# Interface mutations in a minibinder against antibiotic biosynthesis monooxygenase

The starting design is a 63-residue helical minibinder that cannot be placed reliably on its target, an antibiotic biosynthesis monooxygenase from Pseudomonadota. All structures and binding effects described here are computed rather than measured.

Target sequence: MTIELVLVANIRAHSGKSAALKAALEALLVPTRAEVGCLQYDLHQNNKTPGAFVYFERWTDYDVWQDHMKTDHIKTFLEVTKDVIAEFDVTELHKIG

Starting design: MIEKLKKKIYYKIQAASLLYKAIKRALEEGDVEELEDLVEQFSFYLELLIKDIIEYIKEVKKQ

A model of the two together, with the target as the first chain:
Amino acid sequence: MTIELVLVANIRAHSGKSAALKAALEALLVPTRAEVGCLQYDLHQNNKTPGAFVYFERWTDYDVWQDHMKTDHIKTFLEVTKDVIAEFDVTELHKIG
Amino acid sequence: MIEKLKKKIYYKIQAASLLYKAIKRALEEGDVEELEDLVEQFSFYLELLIKDIIEYIKEVKKQ
């Protein structure tokens, strides 16, 4: 049995760059959801801080998520957003309830 | 092989489409600061898209 990997990714844009970040984050949805082992990949925008976004992610295991991080769409995302992202934090979890 | 290239192309088409919509909105609102950043991203995705399409054409012609 494999333990599902759950991730909460917090991503915040530099001041004035929220639209650029939002577009780049939205562009990842279709290709990421099509990856083998992607169970859930949902984008959220902070209600109080519009430049702050959250992905809620579920993956079949950690190895699959490592493959995700090597995809063309992730590598392209990181290059496009290198001067746009102010903060990027990932919390790795597993479900207990 | 050729299917992997097509997936890269479809992703970049979708990304460019989202940026096109954002650019239209920024232009309508007169938000020049956002427009500058969005156009830079749009240009980058188009450059990569064109490169991928050229590679796809080359690979298909090898058959």

Each design is made from, and compared with, the best design so far, called the template. Mutations are always in the binder, and target residues are identified as such.

## Helix 1: positions 11 and 18

With Y11→N in place, the binder is predicted to bind about as well as the template. A small amide replaces an aromatic ring, but neither version has a dependable pose from which to read contacts.

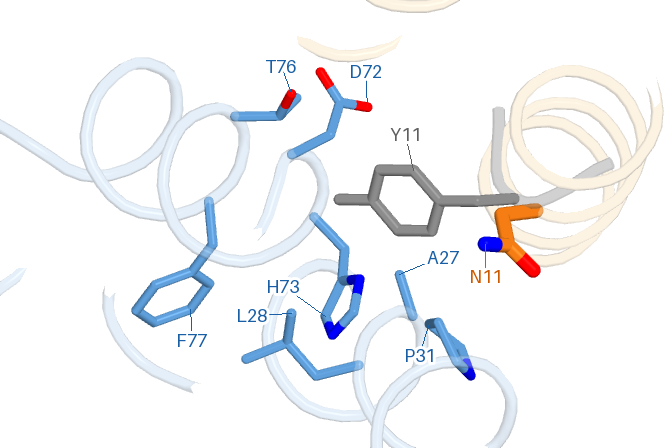
Y11→N near target A27, H73 and T76, with the old side chain gray, the new one orange and target residues blue. Here and below, any dashes link polar atoms that lie close in one sampled model; the text counts only contacts that most of the models share.

The predicted effect of Y11→E together with E34→A is neutral. Helix 1 gains a carboxylate and helix 2 loses one, and the placement remains uncertain.

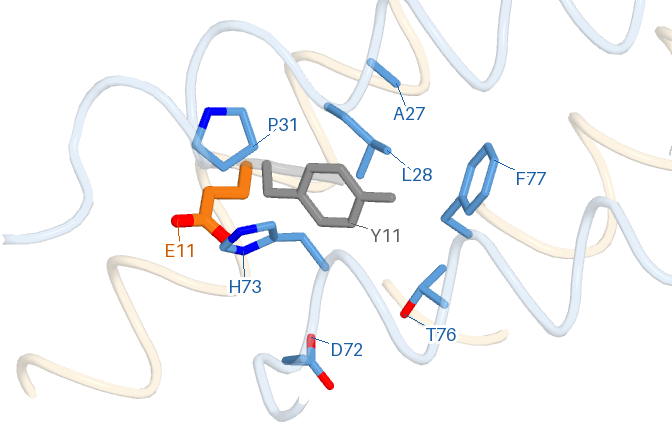
Y11→E near target P31, D72 and H73.

For Y11→Q, modelled binding deteriorates. Glutamine is only one methylene longer than the tolerated asparagine, and without a reliable pose the difference is unexplained.

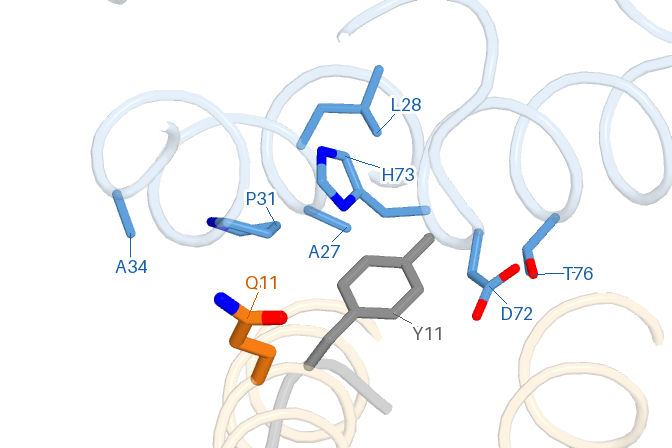
Y11→Q near target A27, P31 and H73.

If Y11→F is made, expected binding goes down. The ring stays and the hydroxyl is removed, but no trustworthy contacts show why this matters.

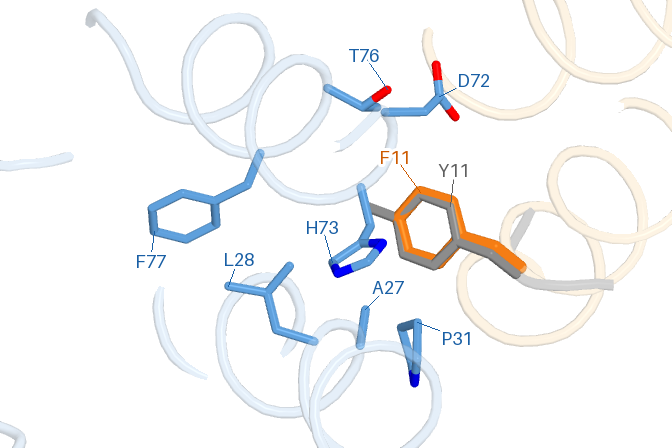
Y11→F near target L28, H73 and F77.

The L18→N design is computed to bind about as strongly as the template. It does adopt a defined pose, with N18 resting on target A23 and hydrogen bonding to its backbone, but the starting design remains the template.

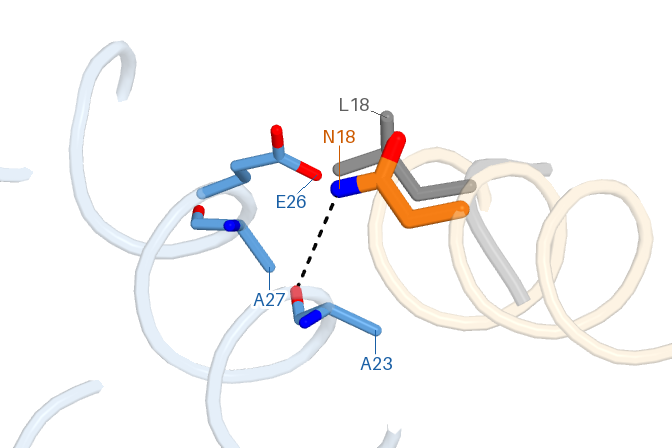
L18→N near target A23, E26 and A27.

## Helix 2 and the target surface around G16 and V80

With E33→D and D37→A in place, the binder is predicted to bind far better, and this design becomes the template. The pose is now well defined: D33 only grazes target G16, while A37 lies against target K17 in the same loop. A small, uncharged side chain at 37 may let the helix settle against this loop, although the pair does not separate the two contributions.

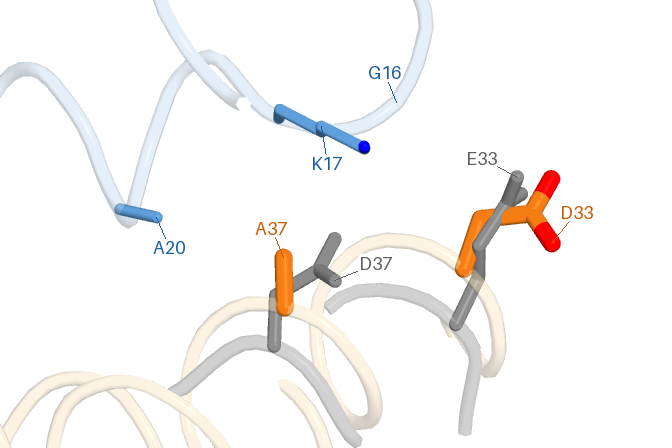
E33→D and D37→A near target G16, K17 and A20.

The computed effect of Y11→F with E34→Q is a reduction in binding. On helix 1, Y11 contacts target A27, L28, P31, H73 and T76; F11 loses the L28 contact and a hydrogen bond to the H73 backbone. Q34 keeps the hydrogen bonds of E34 to the backbone of target S18 and A19 and adds one to S18, but lacks the charge. Either mutation could be responsible, though Y11→F was already unfavorable alone.

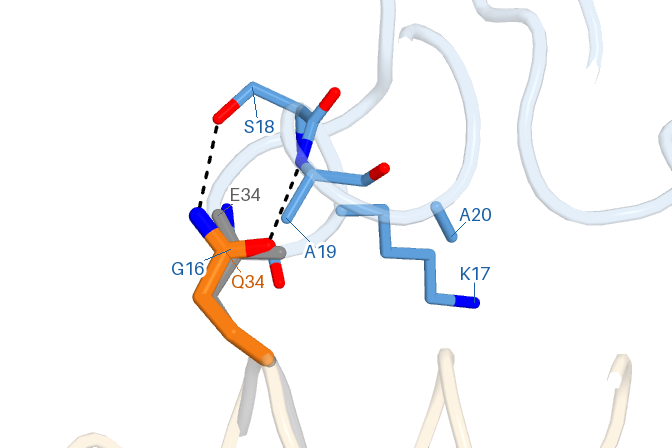
E34→Q near target G16, S18 and A19.

For F44→K, predicted binding improves, and the mutation is carried forward. F44 lies against target E79 and V80, whereas K44 keeps the V80 contact and forms a salt bridge with target D83. Lysine plausibly suits this acidic edge by offering both an aliphatic stem and a positive tip. The gain comes despite the loss of a hydrogen bond from binder Q41 to the backbone of target A20.

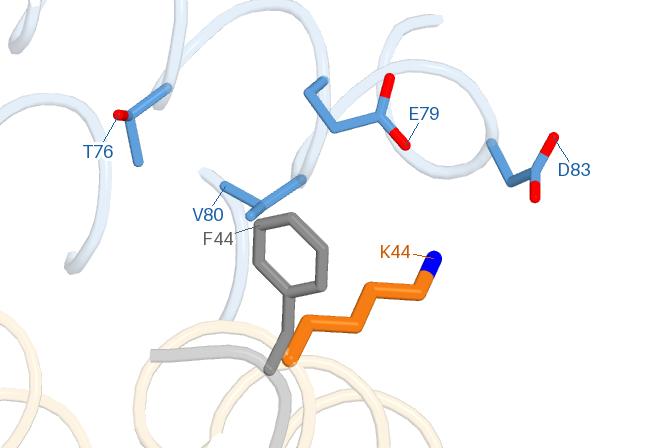
F44→K near target E79, V80 and D83.

If E34→K is made, modelled binding goes down. E34 fits against target G16, K17 and A19 and hydrogen bonds to the backbone of S18 and A19, while K34 retains only the A19 contact. These residues lead into a target helix, where exposed backbone amides probably favor an acceptor such as carboxylate. A new contact between binder Y45 and target A24 does not compensate.

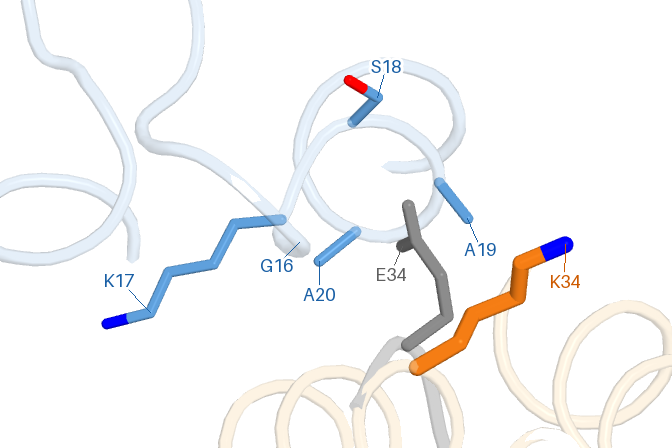
E34→K near target K17, S18 and A19.

The E34→L design is predicted to bind far less strongly than the template. Leucine touches only target A19, and its side chain cannot accept hydrogen bonds, presumably leaving the start of the target helix without a polar partner. Binder Q41 regains its bond to the target A20 backbone without offsetting the loss.

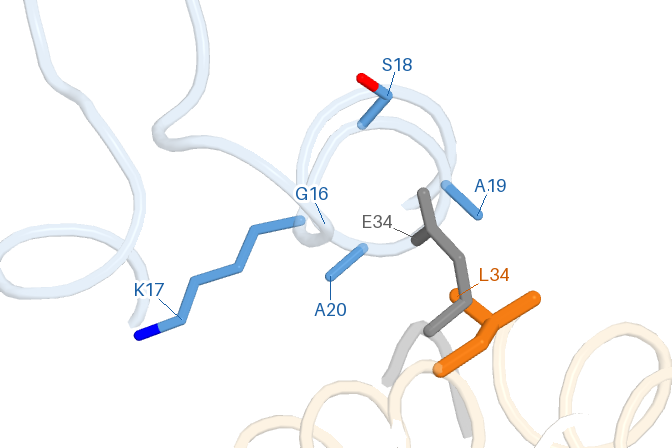
E34→L near target G16, S18 and A19.

With E34→W in place, the binder is expected to bind far worse and can no longer be positioned with confidence. The bulky indole is unlikely to replace the hydrogen bonds that glutamate makes to target S18 and A19.

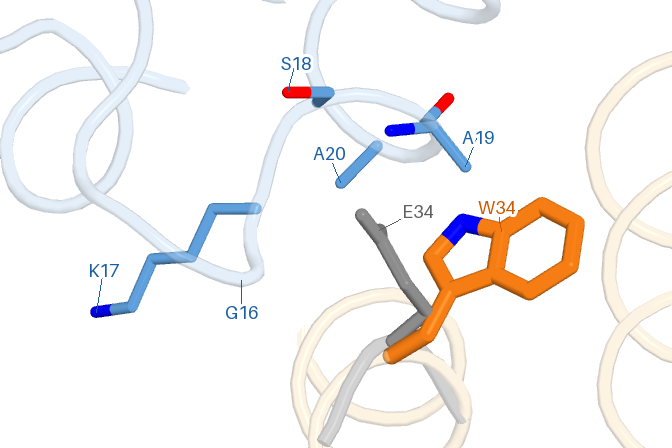
E34→W, laid onto the template's pose, near target G16, S18 and A19.

The modelled effect of E34→D with K44→R is a reduction in binding. D34 keeps the negative charge but touches only target A19, apparently too short to make the backbone hydrogen bonds. R44 stays on target V80 and shifts the salt bridge from target D83 to E79. The loss at 34 is the likelier cause, but neither mutation is tested alone.

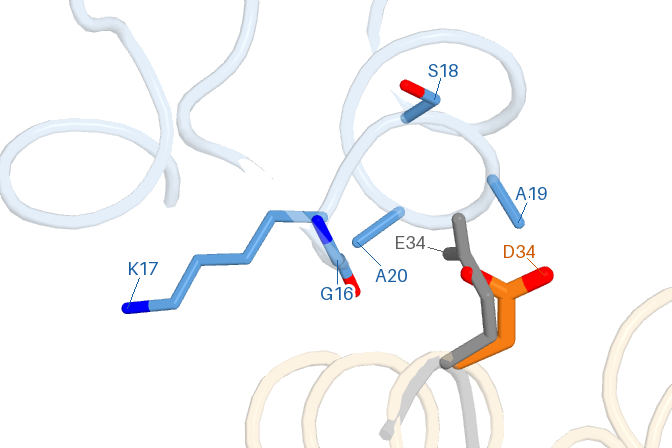
E34→D near target K17, S18 and A19.

For Q41→V, computed binding improves, giving a new template. Q41 contacts only target A20, whereas V41 spans A20 and V80, on two target helices. A compact hydrophobic side chain probably matches this nonpolar patch better than an amide. Elsewhere, binder Y45 gains a contact with target A24, and binder E34 loses its packing against target A19.

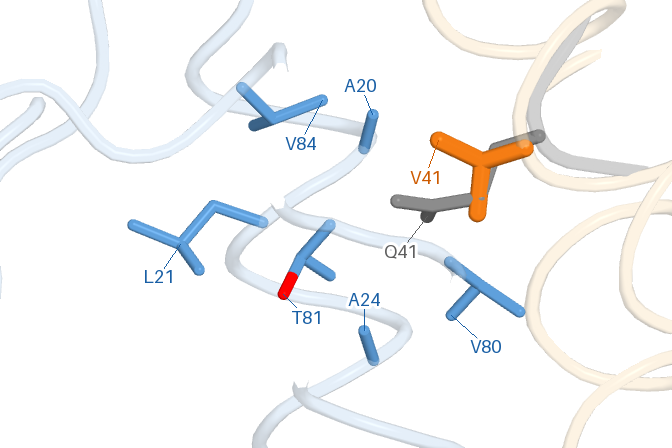
Q41→V near target A20, A24, V80 and V84.

If A37→D restores the original aspartate, predicted binding goes down. D37 keeps the contact with target K17 and adds a salt bridge to it, but binder E34 loses its packing against target G16 and K17 and its backbone hydrogen bond with G16. The ion pair seems to cost a closer fit to the loop, which supports a role for A37 in the earlier paired gain.

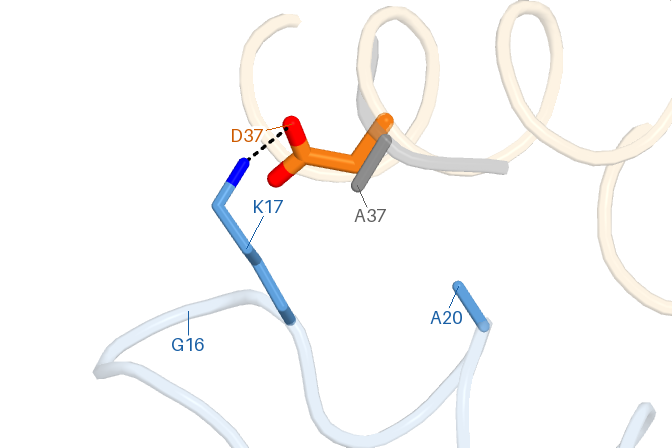
A37→D near target G16, K17 and A20.

The V41→I design is expected to bind about as strongly as the template, which keeps V41. Isoleucine covers the same target residues, A20 and V80, suggesting that either branched side chain serves. The K44 salt bridge and the contacts of binder K12 and Y45 with target T76 and A24, respectively, disappear without an evident net cost.

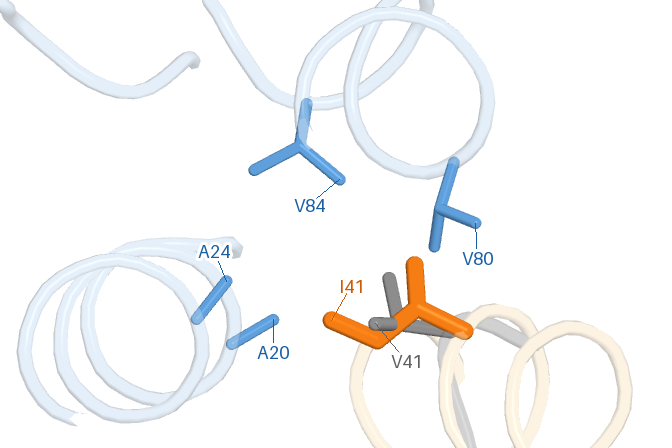
V41→I near target A20, V80 and V84.

## Helix 1 contacts and the target loop

With L19→K in place, the binder is predicted to bind far worse. L19 rests on target A23, while K19 meets A24 instead, and placing a charge against this alanine-rich surface probably carries a desolvation cost. Binder L48 gains a contact with target E79, and binder Y11 loses target A27, L28 and its bond to the H73 backbone, though these shifts need not cause the decline.

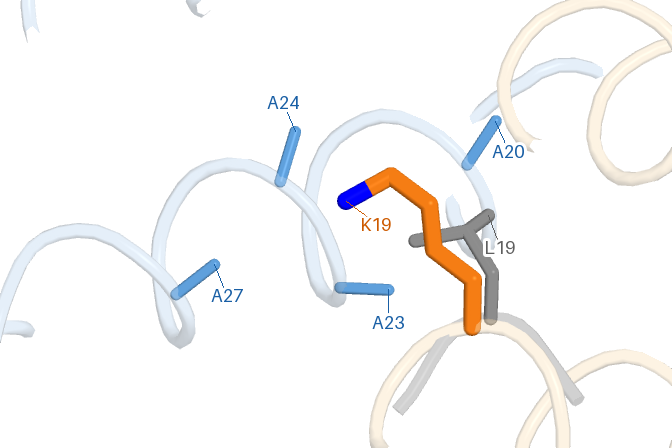
L19→K near target A20, A23 and A24.

The computed effect of K12→N with E34→L is a large reduction in binding. K12 forms a salt bridge with target D72 and lies against T76, whereas N12 merely brushes T76. L34 gives up the hydrogen bonds to target G16, S18 and A19, and binder Y11 loses the same contacts as in the preceding design. E34→L alone was strongly unfavorable, so the cost of K12→N is unknown.

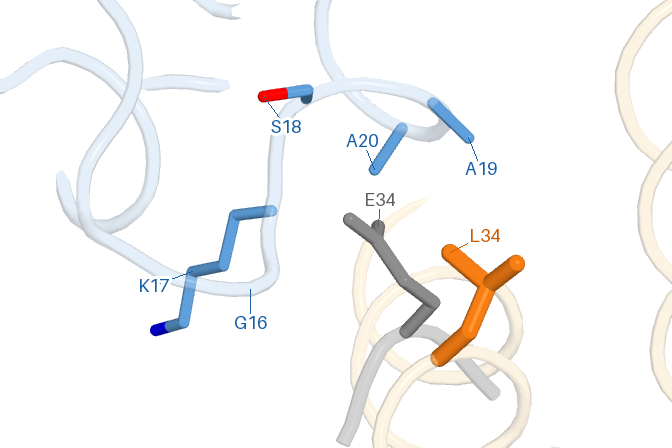
E34→L near target G16, K17, S18 and A19.

For L18→I with L19→F, modelled binding holds roughly steady, and the template is unchanged. I18 keeps target E26 and A27 and adds A23, while F19 extends from target A23 to A24. Both remain hydrophobic, which may explain the tolerance. Binder E34 and L48 gain contacts with target A19 and E79, respectively. Y11 again sheds the same contacts, so that loss alone is unlikely to explain the two preceding declines.

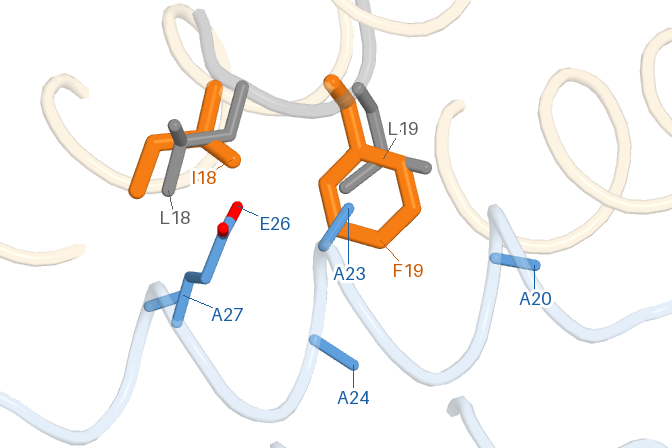
L18→I and L19→F near target A23, A24, E26 and A27.

If A37→Y is made, expected binding goes down. Tyrosine reaches target G16 as well as K17, but binder E34 loses its packing on both and its backbone bond with G16. Added contacts from binder E34 to target A19 and binder L48 to target E79 do not make up for this. As with aspartate, a side chain larger than alanine appears to disturb the fit to the loop.

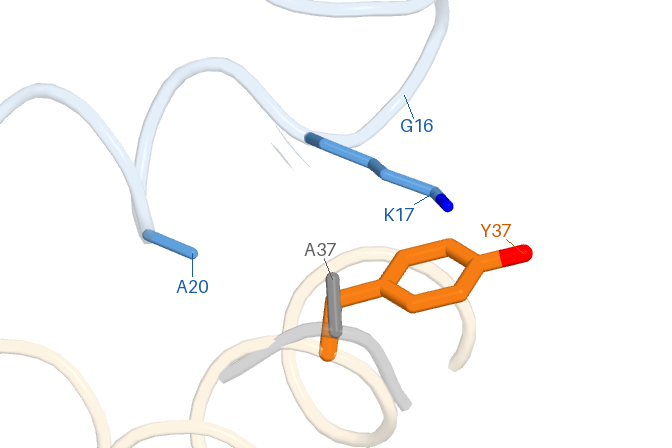
A37→Y near target G16, K17 and A20.

## The whole interface

The best design carries E33→D, D37→A, Q41→V and F44→K. It is predicted to bind far better than the starting design, with a confidently modelled interface.

Final design: MIEKLKKKIYYKIQAASLLYKAIKRALEEGDVDELEALVEVFSKYLELLIKDIIEYIKEVKKQ

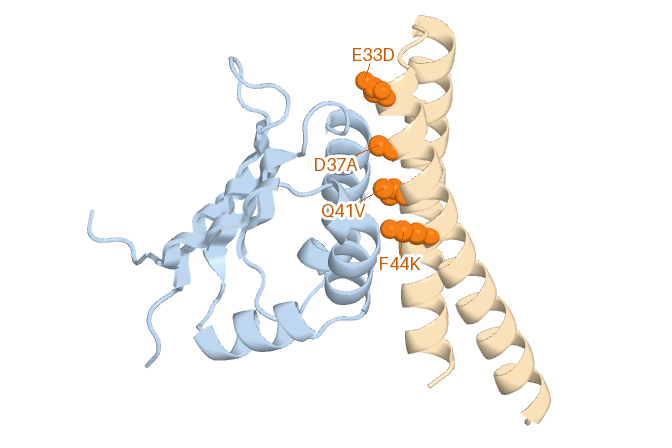
The final complex, with the target pale blue, the binder pale orange and side chains that differ from the start as orange spheres.

On helix 2, the predictions favor glutamate at 34, with the reach and charge to engage the backbone of target S18 and A19, and a small residue at 37 beside target K17. They favor valine or isoleucine at 41, between target A20 and V80, and lysine over phenylalanine at 44, near target D83. Binder L38 and Y45 extend the nonpolar contact but are not varied.

On helix 1, the predictions favor keeping tyrosine at 11, against target P31, H73 and T76, and a hydrophobic residue at 19, over target A23. Position 18 appears more permissive. Binder K12 pairs with target D72, although its contribution is not isolated.

The changes to avoid, on these predictions, are replacing E34, especially with a hydrophobic residue, putting aspartate or a bulky ring at 37, placing lysine at 19, and exchanging Y11 for phenylalanine or glutamine.